# Reviewing minibinder mutations against a sigma factor-like DNA-binding protein

The target is a sigma factor-like helix-turn-helix DNA-binding protein from the Brucella/Ochrobactrum group.

Target sequence: MKIHHDAHREMVRLFQEGASMREIGTAFSVSRQRVSQIVRRAGVQDARSRYEARRRLESLRLHKEKQAKRDLTALALFGCTVEQHEELLEIGRSMMKGGASIDQTPTRAWQAQRQKARVRNIEWELSLWDWWMVWKWSGKWDMRGRGTGYMMCRFGDAGPYSLDNIYIATGSHNAALRKILRDQMHDTM

Starting minibinder: MSRLEKVLKNQQIVQLFIEFVGKALSKKTDESEQEKIKVIFEIINRSREGKLDPEEALEIVKELI

Every structure here, and every reported effect on binding, comes from computation rather than experiment.

## L25V

The predicted effect of L25V on binding, judged against the starting design, is neutral. Leucine and valine at this first-helix position both touch the target's A176, so the smaller hydrophobic side chain appears sufficient. The starting design remains the running best.

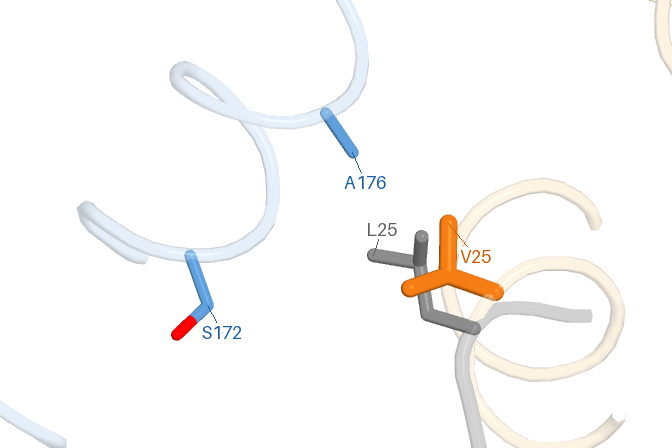
L25V near the target's S172 and A176, with the old side chain gray, the new one orange and target residues blue. These views use one predicted model apiece and draw its polar contacts as dashes; some don't hold up in repeat predictions, and the text doesn't count them.

## Q34I

With Q34I in place, the target is predicted to be engaged about as well as by the running best. Q34, on the binder's second helix, only grazes the target's I180. Isoleucine makes no lasting contact, so its hydrophobicity apparently finds no use, and Q34 stays.

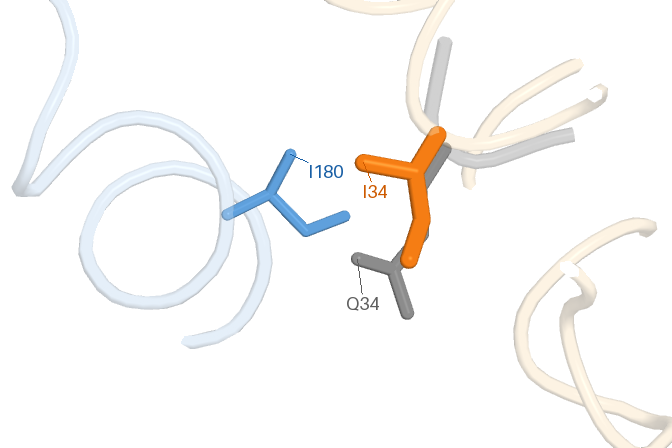
Q34I beside the target's I180.

## I37M and R48S

All told, the I37M and R48S variant is expected to bind more weakly. In the second helix, I37 rests against the target's I180, while R48 lies against the target's F155 and hydrogen-bonds to its D164 backbone. Methionine is more flexible than isoleucine, and serine lacks arginine's reach. Either could matter, but the variant cannot be placed reliably on the target. Both mutations are dropped.

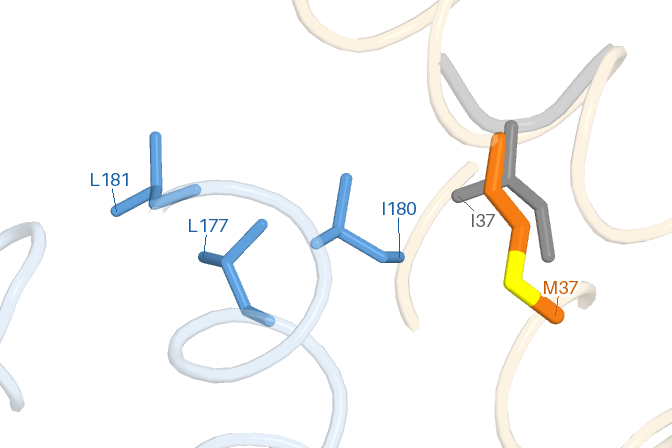
I37M with the target's L177, I180 and L181.

## K38M

As a variant of the running best, K38M is a weaker predicted binder. The binder's K38 touches the target's Q184 and hydrogen-bonds to it through its own backbone. Methionine keeps that backbone, so the lost charge may be responsible, though the modelled complex is too uncertain to tell. Lysine stays.

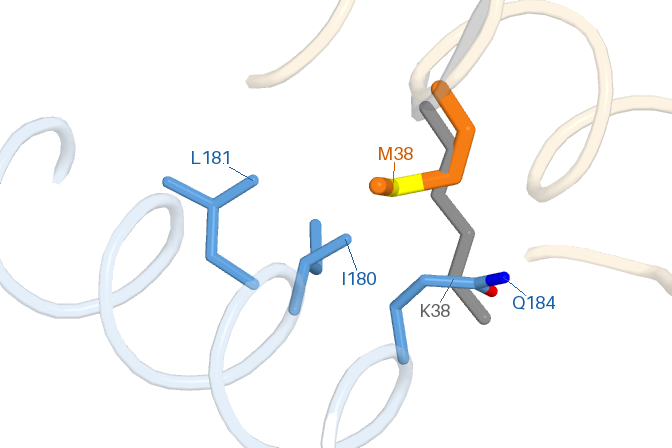
K38M with the target's I180, L181 and Q184.

## Q11S

When Q11S is applied, the computed grip on the target weakens. From the first helix, Q11 touches the target's V134 and hydrogen-bonds to the backbone of I166, in a target strand. Serine is probably too short to bridge that gap, although no dependable structure emerges to confirm it. Glutamine stays.

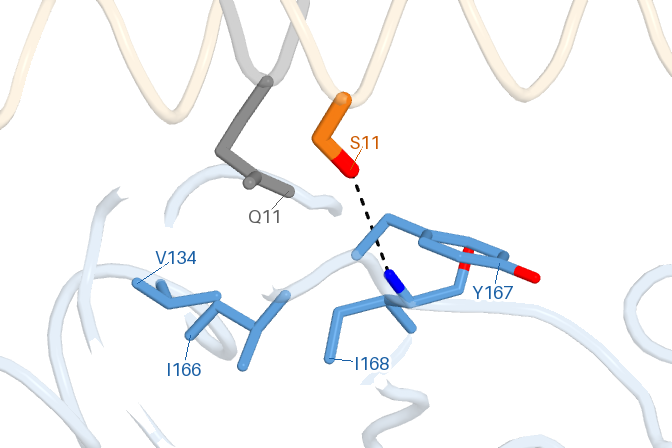
Q11S with the target's V134, I166, Y167 and I168.

## L4W and I18F

When L4W and I18F are introduced into the running best, predicted binding improves. Both sit in the first helix. Where L4 touches only the target's L163, tryptophan also reaches D130 and M133. F18 keeps isoleucine's contacts with the target's A169, H173 and L177 and adds Y167.

Elsewhere, the binder's K38 trades its hydrogen bond to the target's Q184 for a salt bridge with D187. The larger rings plausibly cover more nonpolar surface, but neither can be credited alone. Both carry forward.

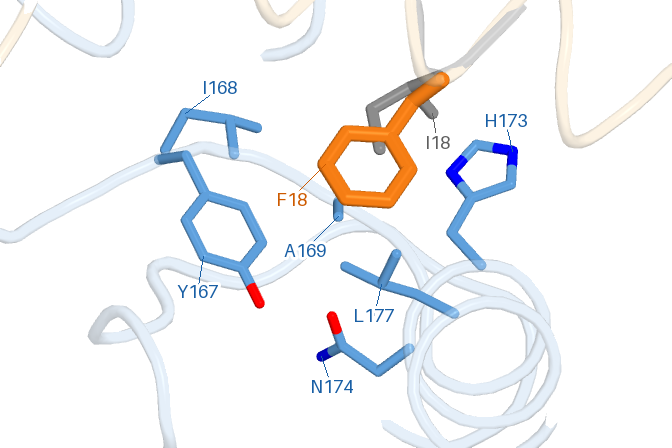
I18F among the target's Y167, I168, A169, H173, N174 and L177.

## Q15V and F17V

The computed effect of Q15V and F17V on binding is a large reduction. In the running best, Q15 only brushes the target's S138 and K140, while F17 leans on its L177. Valine has less reach than either and favors helices less, so both packing and the first helix may suffer. Without a trustworthy model of the complex, the cause stays open. Neither is kept.

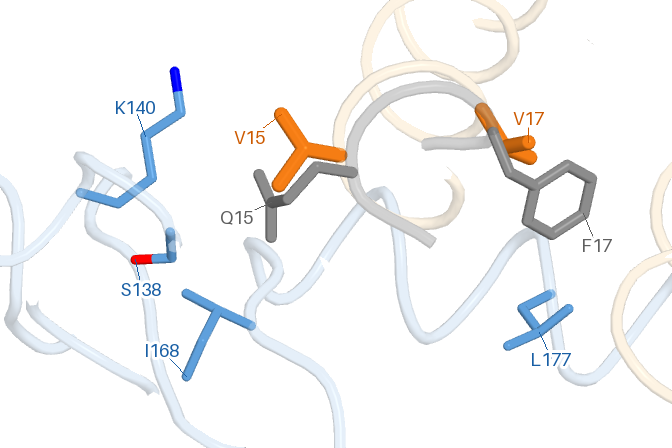
Q15V and F17V with the target's S138, K140, I168 and L177.

## Q34L and R48S

With Q34L and R48S in place, the target is expected to be engaged far worse than by the running best. The binder's Q34 is marginal to the interface, whereas R48 touches the target's F155 and now hydrogen-bonds to both N165 and the D164 backbone. The variant's placement is unreliable, but R48S is the likelier cause, since it also appears in an earlier weakened pair. Both are discarded.

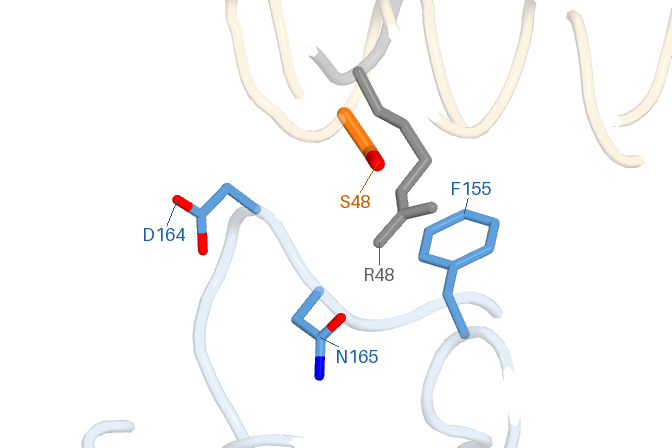
R48S with the target's F155, D164 and N165.

## F41L and R48F

All told, the F41L and R48F variant is predicted to bind much more weakly. F41, in the second helix, meets a hydrophobic patch formed by the target's F155, L177 and L181. Leucine offers less surface, and a phenylalanine side chain at position 48 cannot make arginine's hydrogen bonds. Both losses are plausible, but no convincing binding mode is found. The running best stands.

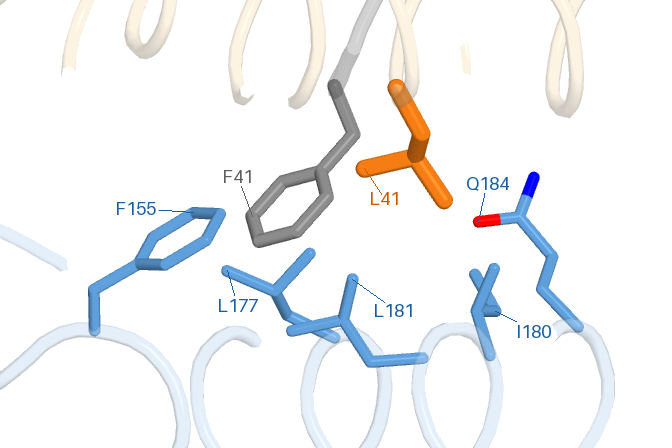
F41L with the target's F155, L177, I180, L181 and Q184.

## V7S and L8F

The variant carrying V7S and L8F is a weaker binder in the prediction. Early in the first helix, S7 keeps valine's contact with the target's L163 and adds a hydrogen bond to that residue's backbone. F8 touches the target's W137, as leucine does. These contacts do not explain the decline, and neither mutation is retained.

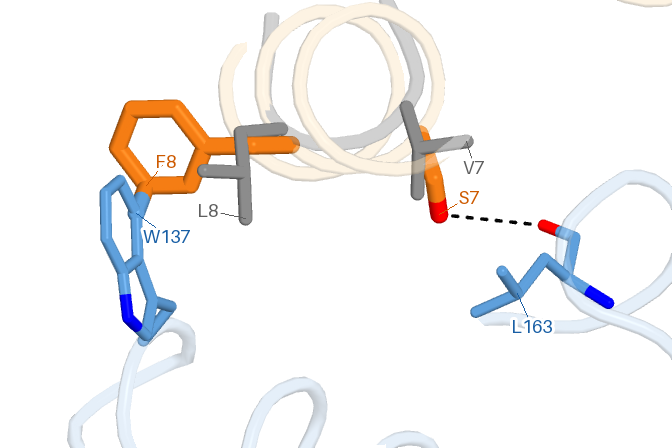
V7S and L8F beside the target's W137 and L163.

## F18N and K38H

When F18N and K38H are applied, binding should weaken sharply. N18 hydrogen-bonds to the target's I168 backbone, but of phenylalanine's four partners it keeps only H173. H38 gains contact with the target's L181 and a hydrogen bond to its I180 backbone, while giving up the D187 salt bridge. The new bonds apparently cannot make up for the lost packing and charge pairing. Both mutations are dropped.

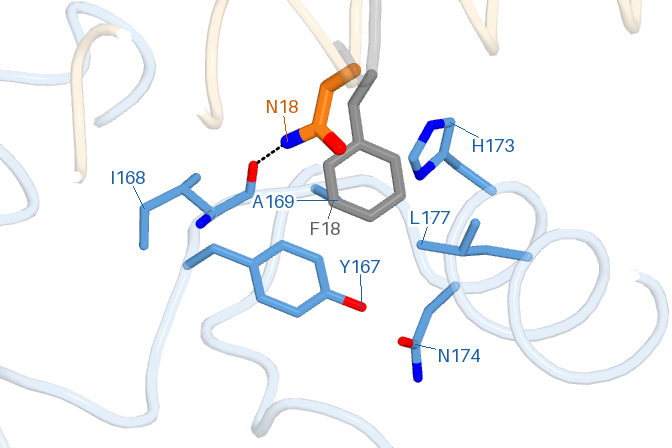
F18N among the target's Y167, I168, A169, H173, N174 and L177.

## F41L

When F41L is introduced alone, predicted binding is weakened. Leucine loses the target's F155, L177 and L181 and touches only I180, while the binder's F17 also slips off L177. This patch seems to need the broad ring, so F41 stays. The decline is milder than with R48F included, suggesting that R48 contributes too.

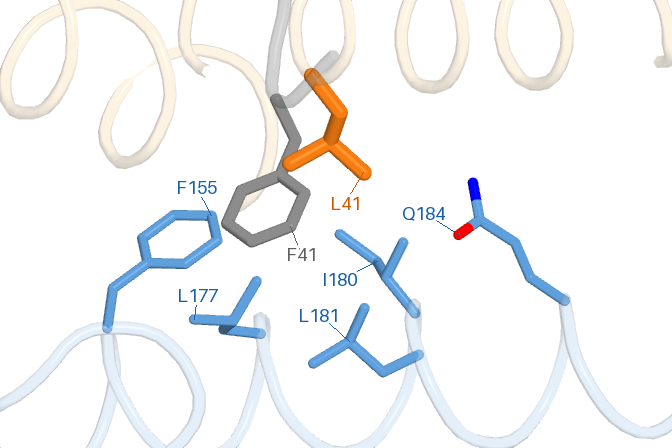
F41L near the target's F155, L177, I180, L181 and Q184.

## L8H and K51E

The modelled effect of L8H and K51E on binding is an improvement. H8 touches the target's W137, as leucine does, while binder loop position 51 has no persistent target contact with either charge. Histidine's polar ring may suit tryptophan, or the charge reversal may act indirectly, but the contacts do not settle it. Both join the running best.

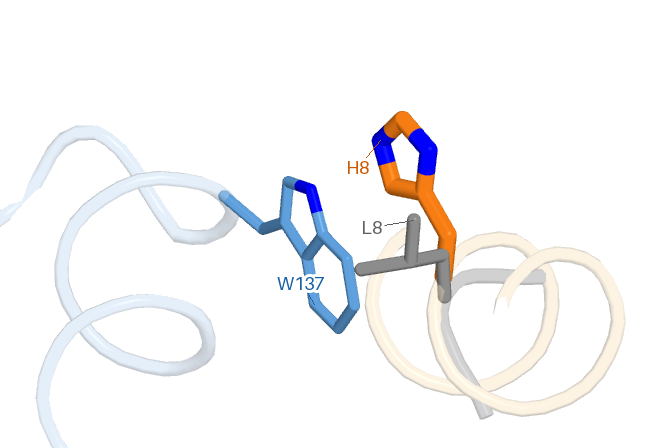
L8H beside the target's W137.

## W4L and V7N

With W4L and V7N in place, the target is predicted to be engaged better than by the running best. Restored to leucine, binder position 4 keeps the target's M133 and W137 and exchanges D130 for L163. N7 loses valine's contact with W137 but still touches L163, and it hydrogen-bonds to the target backbone at both L163 and I166.

The binder's Q11 also gains a hydrogen bond to the target's I168 backbone. This network of amide side chains is a plausible source of the gain, though the two mutations are not separated. Both carry forward, and tryptophan is evidently not essential at position 4.

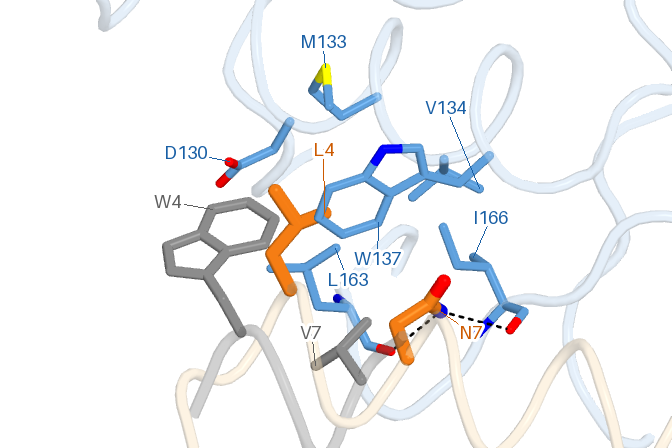
W4L and V7N with the target's D130, M133, V134, W137, L163 and I166.

## I44F

All told, the I44F variant is expected to bind more weakly. Either residue at this second-helix position touches the target's F155. With phenylalanine, however, the binder's F17 shifts from the target's L177 to I180, and F18 loses A169. The added bulk may disturb how the helices sit, outweighing regained contacts at the binder's K38 and F41. Isoleucine stays.

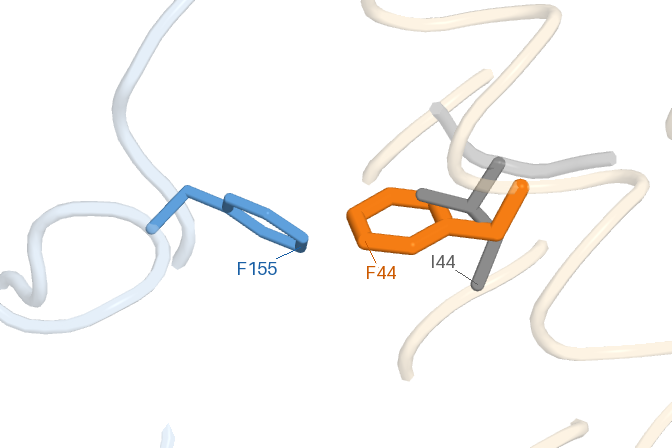
I44F beside the target's F155.

## H8M

As a variant of the running best, H8M is a weaker computed binder. Methionine touches the target's W137 and adds M133, but the binder's L4 loses W137. This isolated mutation supports keeping histidine. Aromaticity alone may not explain its advantage, since phenylalanine here is part of an earlier weakened pair.

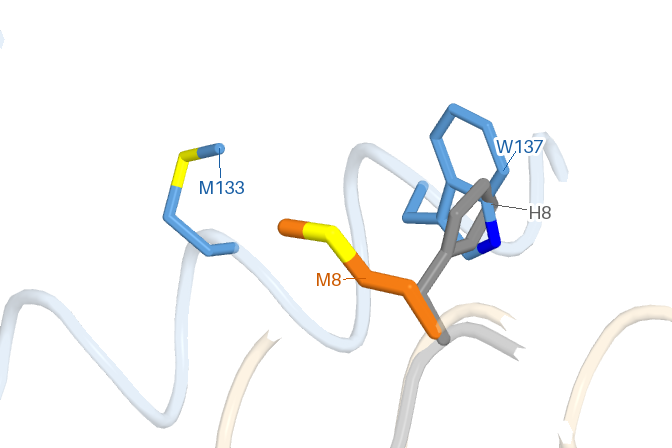
H8M with the target's M133 and W137.

## F18L and N45E

When F18L and N45E are applied, the hold on the target should weaken. L18 retains the target's H173 but loses Y167, A169 and L177. Position 45, in the binder's second helix, only skims the target's F155 as either residue. Lost ring packing is the more evident explanation, though the added charge could contribute. Neither is kept.

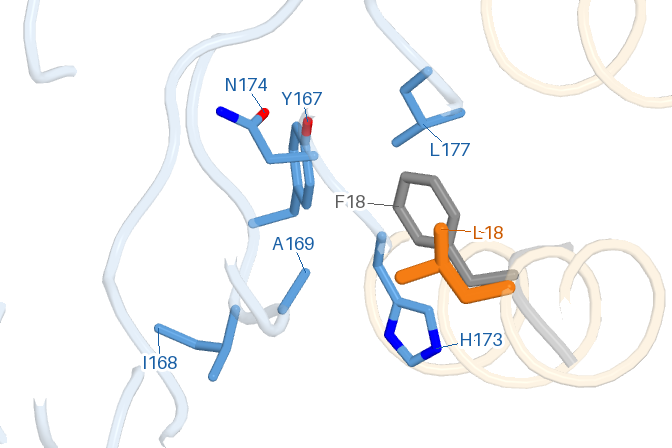
F18L among the target's Y167, I168, A169, H173, N174 and L177.

## D30T

When D30T is introduced into the running best, predicted binding is improved. Position 30 lies in the loop between the binder's helices, and neither residue makes sustained contact with the target. An effect on loop shape or net charge is possible, but the contacts offer no explanation. D30T is kept.

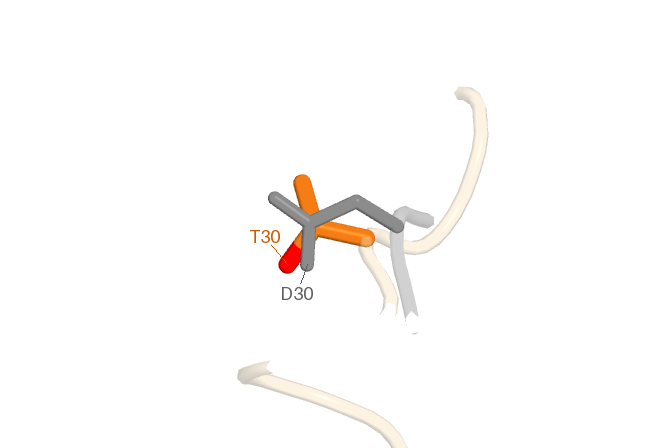
D30T, with no target residue close enough to be drawn.

## The resulting design

The best design overall carries V7N, L8H, I18F, D30T and K51E. Its interface is modelled with confidence, and it is predicted to bind far better than the starting design.

Final sequence: MSRLEKNHKNQQIVQLFFEFVGKALSKKTTESEQEKIKVIFEIINRSREGELDPEEALEIVKELI

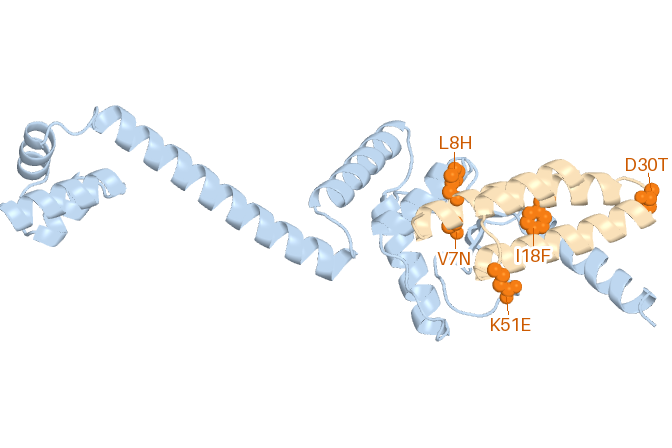
The whole final complex, with the target pale blue, the binder pale orange and side chains that differ from the start as orange spheres.

## What this target wants from a binder

On the binder's first helix, the predictions favor amide side chains at N7 and Q11, which reach the target backbone at L163, I166 and I168. Beside them, L4 and H8 cover the target's W137. Farther along, F18 spans the target's Y167, A169, H173 and L177, with F17 also on L177, although the evidence for these two rings comes from paired mutations.

On the second helix, they favor an aromatic F41 against the target's L177 and L181, and a compact I44 against F155. They also favor a long, hydrogen-bonding R48 for the target's D164 and N165. K38 is worth retaining, though its contacts vary between models. T30 and E51 accompany predicted gains without a clear mechanism.

The predictions argue against shortening Q11 or R48, shrinking the phenylalanines, enlarging I44, or placing methionine at binder position 8 or 38. An extra hydrogen bond or aromatic ring does not guarantee a predicted gain, so each is best judged together with the contacts it displaces.